# A nanobody against trigger factor, mutation by mutation

A loop tyrosine marks this site on trigger factor from Neisseriaceae, and all three CDRs of the starting nanobody reach it. Around it lie acidic loop residues, an asparagine and a hydrophobic surface rich in aromatic rings. Every structure and outcome here is computed, and no binding has been measured.

Target: MNKPWAFNDLHGFKDFVVFVQLCAPNNFPVYEDEPPEYRWTFEKAFHDLRLGLDMAVEEKGAKPVFEQCKQLVDKAYQHYEAGEEDEGWYTLEEVHKLLKKVRTQ

Starting nanobody: QGQLVESGGGLVQPGGSLRLSCADAGSFFFIYAMAWYRQAPGKERELVARITLTGYIKYADFVKGRFTISRDNAKSTLYLQMNSLKPEDTAMYYCAREFKNKDIDYTYWGQGTRVTVSA

Predicted starting complex, target first:
Amino acid sequence: MNKPWAFNDLHGFKDFVVFVQLCAPNNFPVYEDEPPEYRWTFEKAFHDLRLGLDMAVEEKGAKPVFEQCKQLVDKAYQHYEAGEEDEGWYTLEEVHKLLKKVRTQ
Amino acid sequence: QGQLVESGGGLVQPGGSLRLSCADAGSFFFIYAMAWYRQAPGKERELVARITLTGYIKYADFVKGRFTISRDNAKSTLYLQMNSLKPEDTAMYYCAREFKNKDIDYTYWGQGTRVTVSA
């Protein structure tokens, strides 16, 4: 299973949700001379969002909040695919709000 | 609000080595590129090296293999190993945290650490 690029625990994962909100669907950072295999894409970001929820389950155990977040991530993905960027953003904001309620220590 | 604290600067003879460190005392935002910049008196601040979140590294041309950037995510620390130092490397060296896309151009600077290479 691939590892997320940007985080290794729930604390970092909460920040990654904000990163996706700032960048999705097509405004991920690009740095000078960075080759394509090092660049974020929409698909990689959402793959890592789903991995982050799997890590949250591993760290904190299965909880209804994580299942709700999985459904919201899928909904946000569908919004972005449909060109509904505001709806995607608000859906990820709900994920972030729900994750903030989960204690990291 | 995260702070960046550089250390490891000092006075060294030509041909010597220094290891700069930059500690992120705030939260760990692994979503940023991290970079070293330098500024010599009377000159503009210039990139020395950048390491992106995904591990891609860019060095300025003047580095020519003499410096190595690295990061230790467990310690939230950025490093610059500087070998074969020349008087031309004398400058204030700044750690930076960067995020740039079409809508955002964010850079947060450390206070800098002085490197002096004197004959």
């Amino acid at each position: 299973m691939n590892k997320p690029w940007a985080f290794n625990d729930l604390h970092g994962f909460k920040d990654f949700v904000v990163f996706v909100q700032l960048c999705a669907p097509n405004n991920f950072p690009v740095y000078e001379d960075e080759p394509p295999e090092y660049r974020w894409t929409f698909e990689k970001a959402f793959h890592d969002l789903r991995l982050g929820l799997d890590m949250a389950v591993e760290e904190k155990g299965a909880k209804p909040v994580f299942e709700q977040c999985k459904q919201l991530v899928d909904k946000a993905y569908q919004h972005y695919e449909a060109g509904e960027e505001d709806e995607g953003w608000y859906t990820l904001e709900e994920v972030h709000k729900l994750l903030k309620k989960v204690r990291t220590q | 609000q995260g702070q960046l604290v550089e250390s490891g600067g000092g006075l060294v003879q030509p041909g010597g080595s220094l290891r700069l460190s930059c500690a992120d005392a705030g939260s760990f935002f692994f979503i940023y590129a991290m970079a070293w910049y330098r500024q010599a008196p009377g000159k503009e601040r210039e990139l020395v090296a950048r390491i992106t979140l995904t591990g891609y590294i860019k060095y300025a041309d003047f580095v020519k293999g003499r410096f190595t950037i690295s990061r230790d995510n467990a310690k939230s620390t950025l490093y610059l190993q500087m070998n074969s130092l020349k008087p031309e490397d004398t400058a204030m060296y700044y750690c930076a945290r960067e995020f740039k896309n079409k809508d955002i151009d964010y850079t947060y600077w450390g206070q800098g650490t002085r490197v002096t290479v004197s004959a």

Numbering runs sequentially along each chain, without an antibody scheme. The tyrosine is target Y31. CDR1 also meets target A6 and F19, CDR2 lies along target D33 to W40, and CDR3 reaches target C23, N27 and P29. Each candidate carries mutations made on the incumbent, the best design so far, and is compared with it.

## 1. L53K/I104L

The modeled complex suggests that L53K/I104L loosens binding. Lysine keeps the leucine's contacts with target A6 and W40 and adds F16 and F19, but placing a charge among those rings is probably costly. Neither residue at binder position 104 makes a lasting contact. The starting design remains the incumbent.

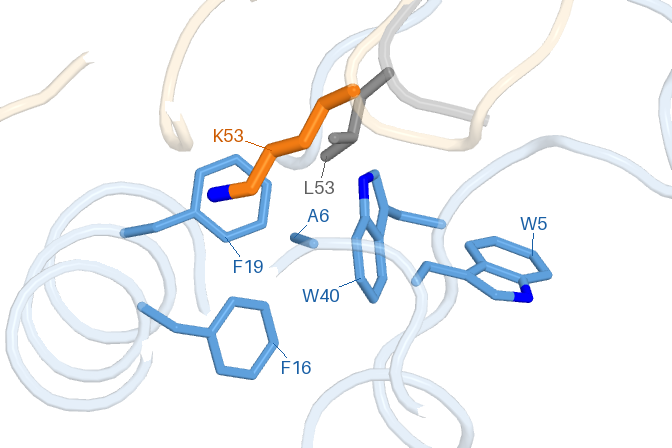
L53K, with the old side chain gray, the new one orange, and target A6, F16, F19 and W40 blue. Here and below, any dashes link polar atoms that lie close in one sampled model; the text counts only contacts that most of the models share.

## 2. T52A/Y56N

For T52A/Y56N, the prediction is sharply reduced binding. In the incumbent, T52 touches target Y31 and hydrogen-bonds to E34, while binder Y56 lies across target D33, E34, P35 and Y38. The candidate cannot be placed reliably, so we can only infer that the smaller side chains give up this support.

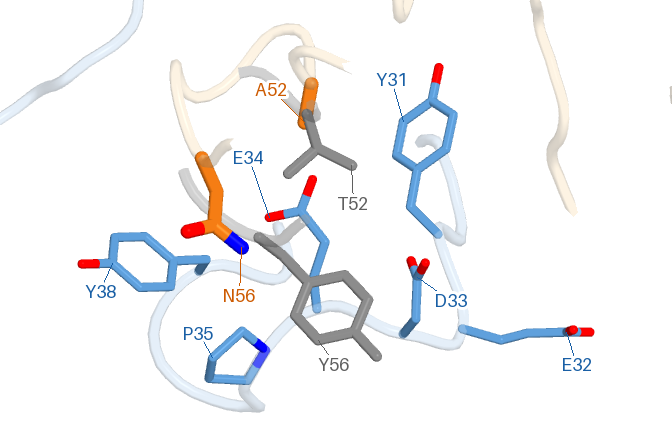
T52A/Y56N beside target Y31, D33, E34, P35 and Y38.

## 3. F30M/T54S

F30M/T54S is predicted to enhance affinity and becomes the incumbent. Binder position 30 trades target A6 for G12 and D15, perhaps because flexible methionine settles against that helix. Serine preserves threonine's hydrogen bonds to target E34 and the Y38 backbone. Neither mutation can be credited alone.

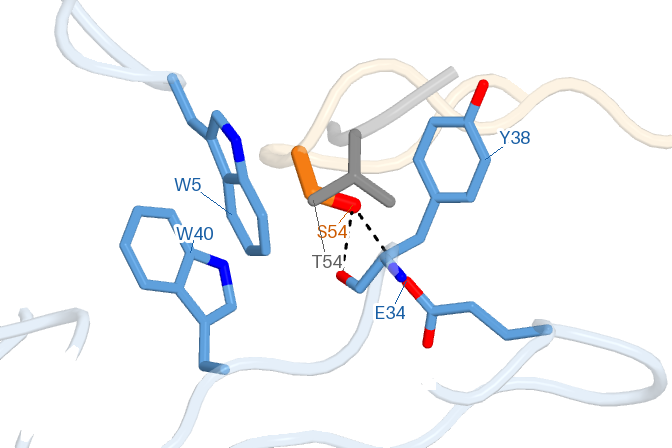
T54S among target W5, E34, Y38 and W40.

## 4. F28I/K102I

F28I/K102I is expected to make a poorer binder than the incumbent. Binder F28 rests on target V18, whereas isoleucine meets the charged D15, a less natural partner. Binder position 102 keeps its backbone hydrogen bond to target N27 but stops packing there. Either change could be responsible.

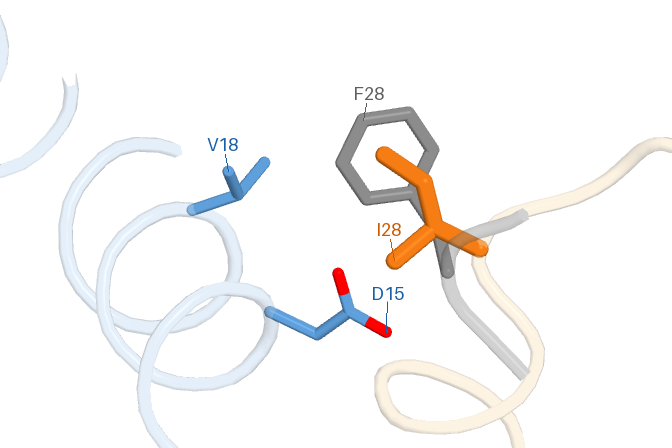
F28I near target D15 and V18.

## 5. F99V/N101S

With F99V/N101S, the modeled nanobody binds far more weakly. Binder F99 spans target F19, C23 and P29; valine, apparently too short, only grazes target Y31. Serine loses the hydrogen bond to the target N27 backbone, and neighboring binder K102 lets go of that residue too.

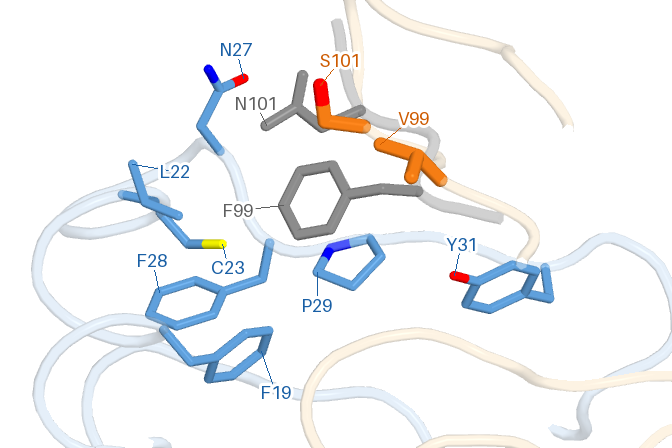
F99V/N101S with target F19, C23, N27, P29 and Y31.

## 6. F28R/K100I

If the binder takes on F28R/K100I, its predicted engagement is about the same, and the incumbent stays. Arginine exchanges packing against target V18 for a salt bridge with D15, possibly an even trade. Isoleucine retains the main-chain hydrogen bond to target V30, which needs no particular side chain, and still touches Y31.

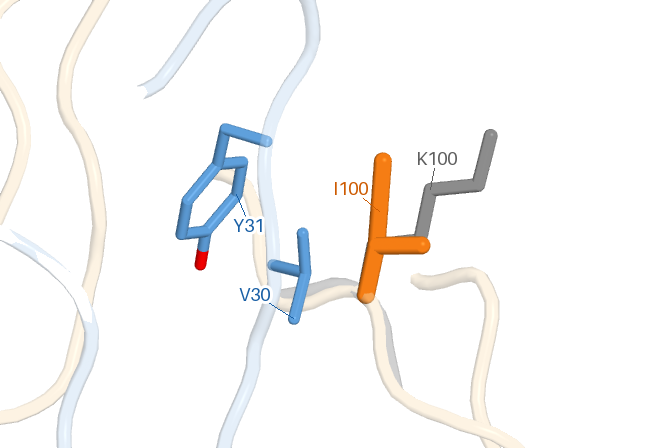
K100I alongside target V30 and Y31.

## 7. L53M/N101Q

The model suggests that L53M/N101Q tightens binding, and both mutations carry forward. Methionine adds target F16 to A6, F19 and W40, matching lysine's earlier reach without its charge. Glutamine, a methylene longer than asparagine, hydrogen-bonds to the target backbone at L22 as well as N27. Extra reach plausibly helps at either position, although binder D103 loses its bond to target N27.

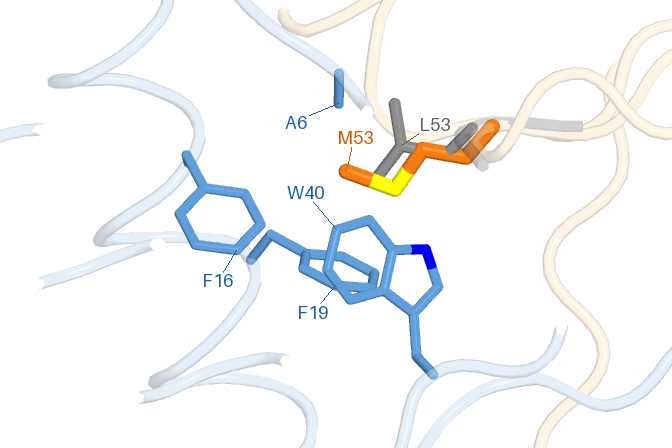
L53M among target A6, F16, F19 and W40.

## 8. S54W/K102S

The prediction for S54W/K102S is greatly reduced binding. Tryptophan picks up target Y31 and W40, and binder S102 adds a hydrogen bond to target N27. However, binder M30 and M53 both leave target F16, and binder T52 loses its bond to target E34. The bulky ring may be displacing its neighbors.

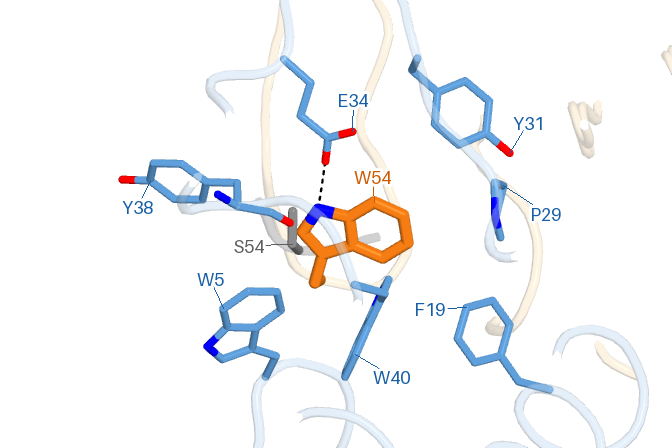
S54W with target W5, Y31, E34, Y38 and W40.

## 9. F99V/Q101F

F99V/Q101F is computed to be strongly affinity-reducing. Valine again vacates the hydrophobic patch. The new phenylalanine reaches target F19 and C23, but gives up glutamine's bonds to the target backbone. A ring supplied from binder position 101 seems no substitute for the original arrangement.

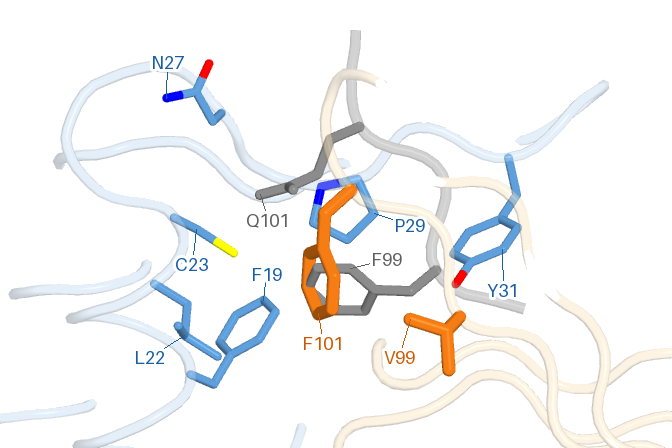
F99V/Q101F beside target F19, L22, C23, N27 and P29.

## 10. S54V/K102P

S54V/K102P gives a better predicted binder and becomes the incumbent. Valine surrenders serine's hydrogen bonds but adds target W40 to W5 and Y38, suggesting that a compact hydrophobic group suits this aromatic corner. Proline replaces a backbone hydrogen bond to target N27 with packing and may stiffen CDR3. Binder F99 now reaches target L22, and binder D103 regains target N27.

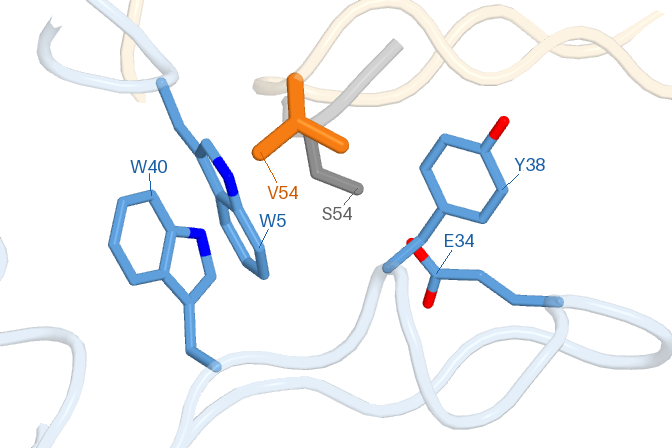
S54V among target W5, E34, Y38 and W40.

## 11. K58G/E98G

With K58G/E98G, the nanobody is predicted to bind far more weakly. Binder position 58 loses its salt bridge to target D33, and positions 98 and 100 lose backbone hydrogen bonds to target Y31. Binder R50 picks up target D33, apparently without compensating. Glycine's flexibility may also unsettle the loops.

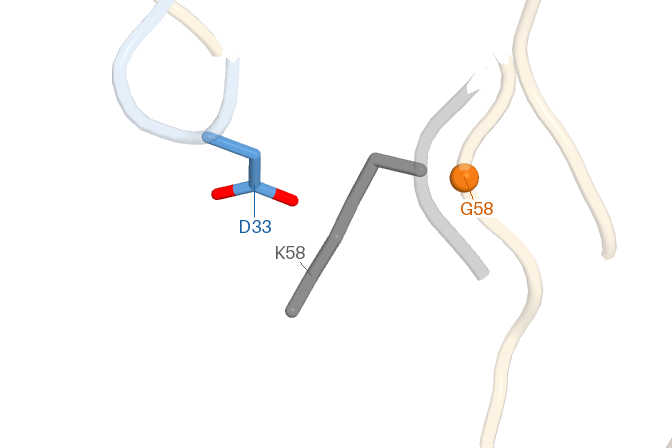
K58G opposite target D33.

## 12. K58N/D103A

With K58N/D103A in place, engagement is expected to be preserved, so the incumbent is unchanged. Asparagine hydrogen-bonds to target D33 while binder R50 takes over the salt bridge. Alanine gives up the hydrogen bond to target N27, which looks dispensable here.

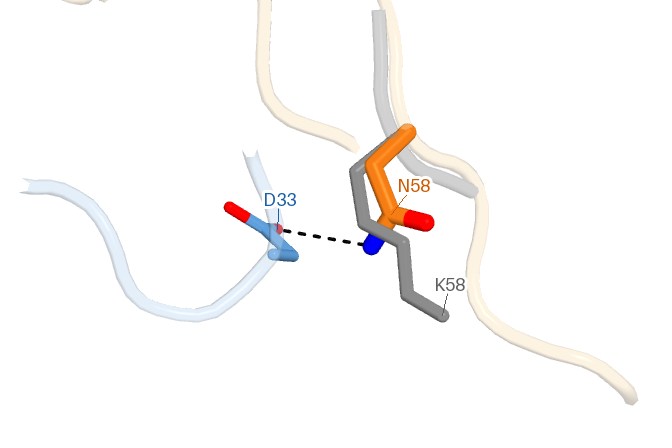
K58N opposite target D33.

## 13. M30F/K100W

The modeled complex points to looser binding for M30F/K100W. Phenylalanine keeps target D15 and F16 but exchanges G12 for A6. Tryptophan retains the main-chain bond to target V30 and loses the one to Y31, while binder F99 slips off target L22. Either ring could be disturbing the fit.

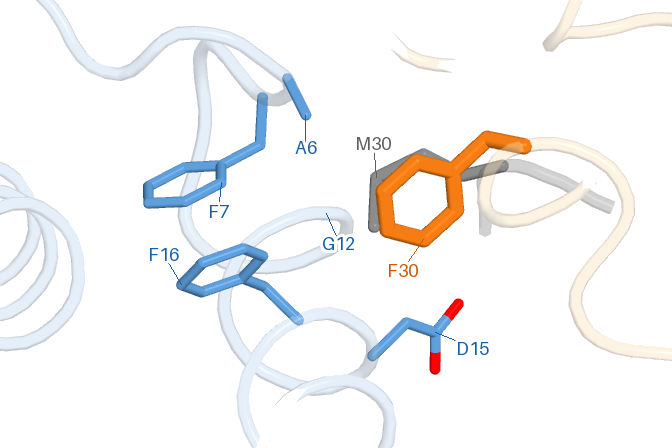
M30F near target A6, G12, D15 and F16.

## 14. M53L/Q101N

For M53L/Q101N, predicted binding falls steeply. Leucine no longer reaches target F16, and asparagine misses the target L22 backbone. Binder M30 and F99 lose those same residues, respectively. This reverses candidate 7 and supports the value of that pair without separating its members.

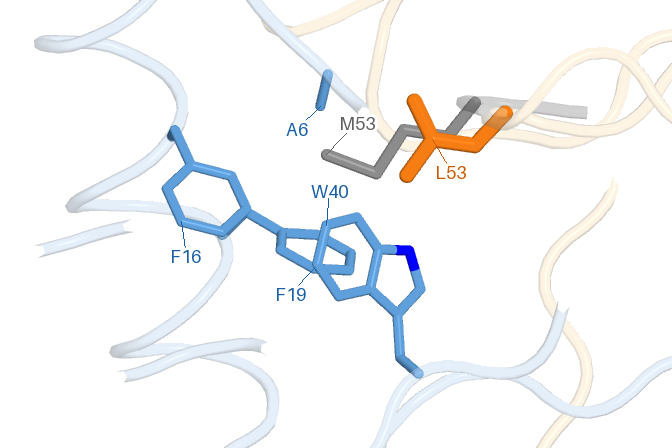
M53L among target A6, F16, F19 and W40.

## 15. Q101V/P102I

Q101V/P102I is modeled as affinity-reducing. Valine touches target N27, F28 and P29, but has no side-chain amide to bond with the target backbone. Isoleucine restores a main-chain hydrogen bond to target N27, which apparently does not offset what the pair gives up.

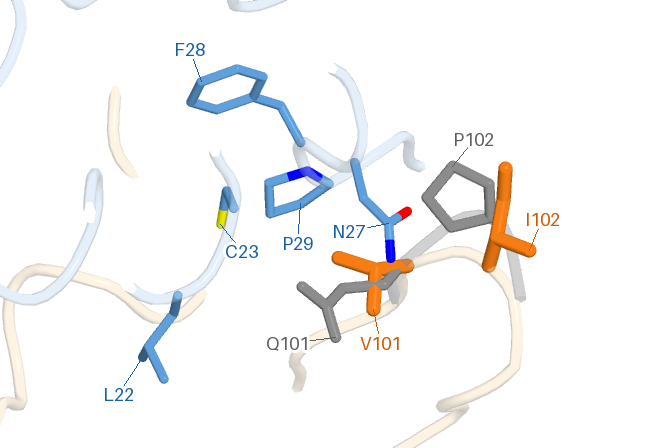
Q101V/P102I beside target L22, N27, F28 and P29.

## 16. Y56R/D103P

Y56R/D103P is predicted to be a poorer binder than the incumbent. Arginine still lies along target E34, P35 and Y38, but loses tyrosine's bond to the D33 backbone and forms no salt bridge despite the nearby acids. Proline leaves target N27 and may reshape CDR3, so the cause is ambiguous.

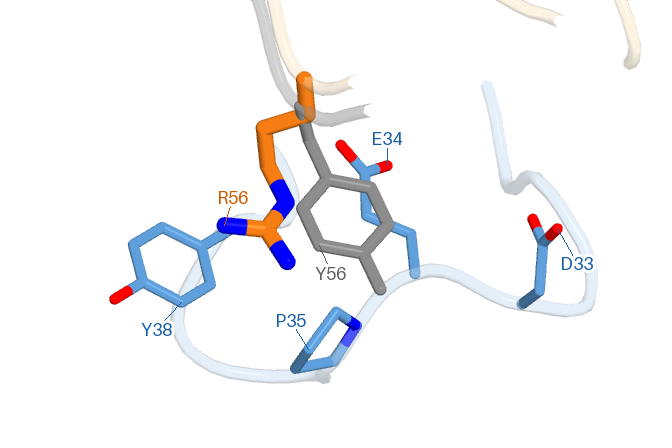
Y56R along target D33, E34, P35 and Y38.

## 17. V54S/F99L

With V54S/F99L, computed binding is far weaker. Leucine holds only target P29, abandoning F19, L22 and C23, and binder M30 shifts off the target helix. Serine recovers its hydrogen bonds but loses target W40. Since earlier incumbents carry that serine, the missing ring is the likelier main cause, though it is not isolated.

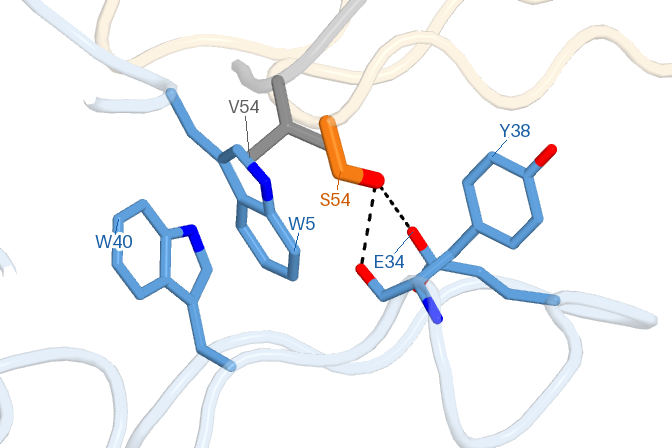
V54S among target W5, E34, Y38 and W40.

## 18. Q101N/P102K

If the binder takes on Q101N/P102K, its engagement is expected to be impaired. Lysine regains the backbone bond to target N27, but asparagine again falls short of target L22, which binder F99 also loses. The drop is smaller than with M53L/Q101N, hinting that binder M53 matters in its own right.

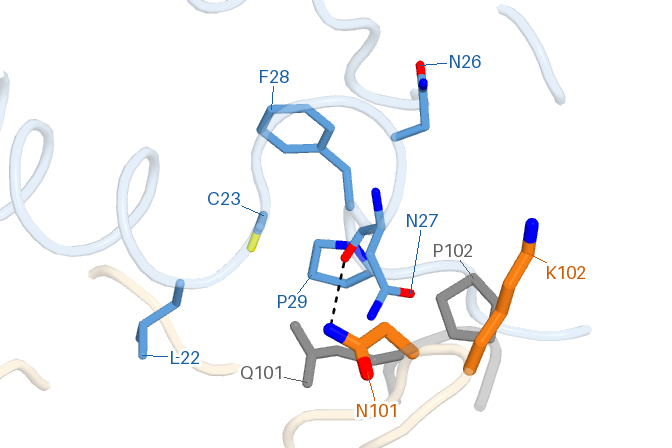
Q101N/P102K beside target L22, C23, N27 and P29.

## What this target wants from a binder

The best design is candidate 10, which carries F30M/L53M/T54V/N101Q/K102P and is predicted to bind far better than the starting nanobody.

Final nanobody: QGQLVESGGGLVQPGGSLRLSCADAGSFFMIYAMAWYRQAPGKERELVARITMVGYIKYADFVKGRFTISRDNAKSTLYLQMNSLKPEDTAMYYCAREFKQPDIDYTYWGQGTRVTVSA

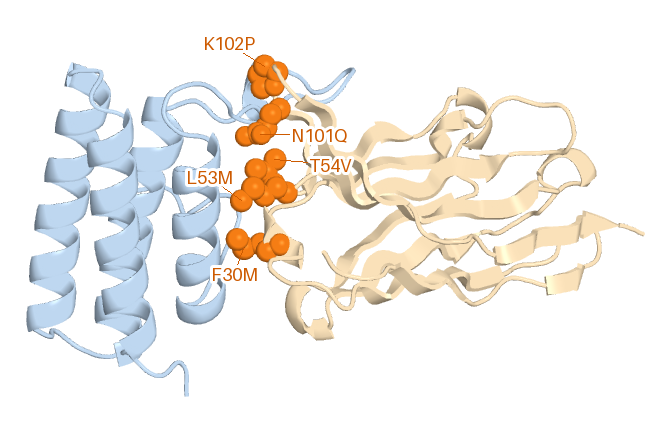
The final complex, with the target pale blue, the binder pale orange, and side chains that differ from the start as orange spheres.

The predictions favor well-fitted hydrophobic side chains over the target's aromatic surface. In the binder, that means phenylalanine at 99 against target F19, L22, C23 and P29, flexible methionines at 30 and 53 converging on target F16, and compact valine at 54 among target W5, Y38 and W40. Because the mutations come in pairs, these individual preferences remain inferences.

Around that core, they favor binder Q101, long enough to bond with the target backbone at L22 and N27, followed by proline. They also favor retaining binder T52 and Y56 along the acidic loop, a polar partner for target D33 at binder position 58, and the CDR3 backbone bonds to target V30 and Y31. Binder positions 28, 100 and 103 tolerate some substitutions.

The candidates that fare poorly argue against a smaller aliphatic residue at binder position 99, charge at 53, a bulky ring at 54, glycines at 58 and 98, and shortening or removing the amide side chain at 101. Added contacts are no guarantee of better predicted binding, particularly when neighboring residues lose theirs.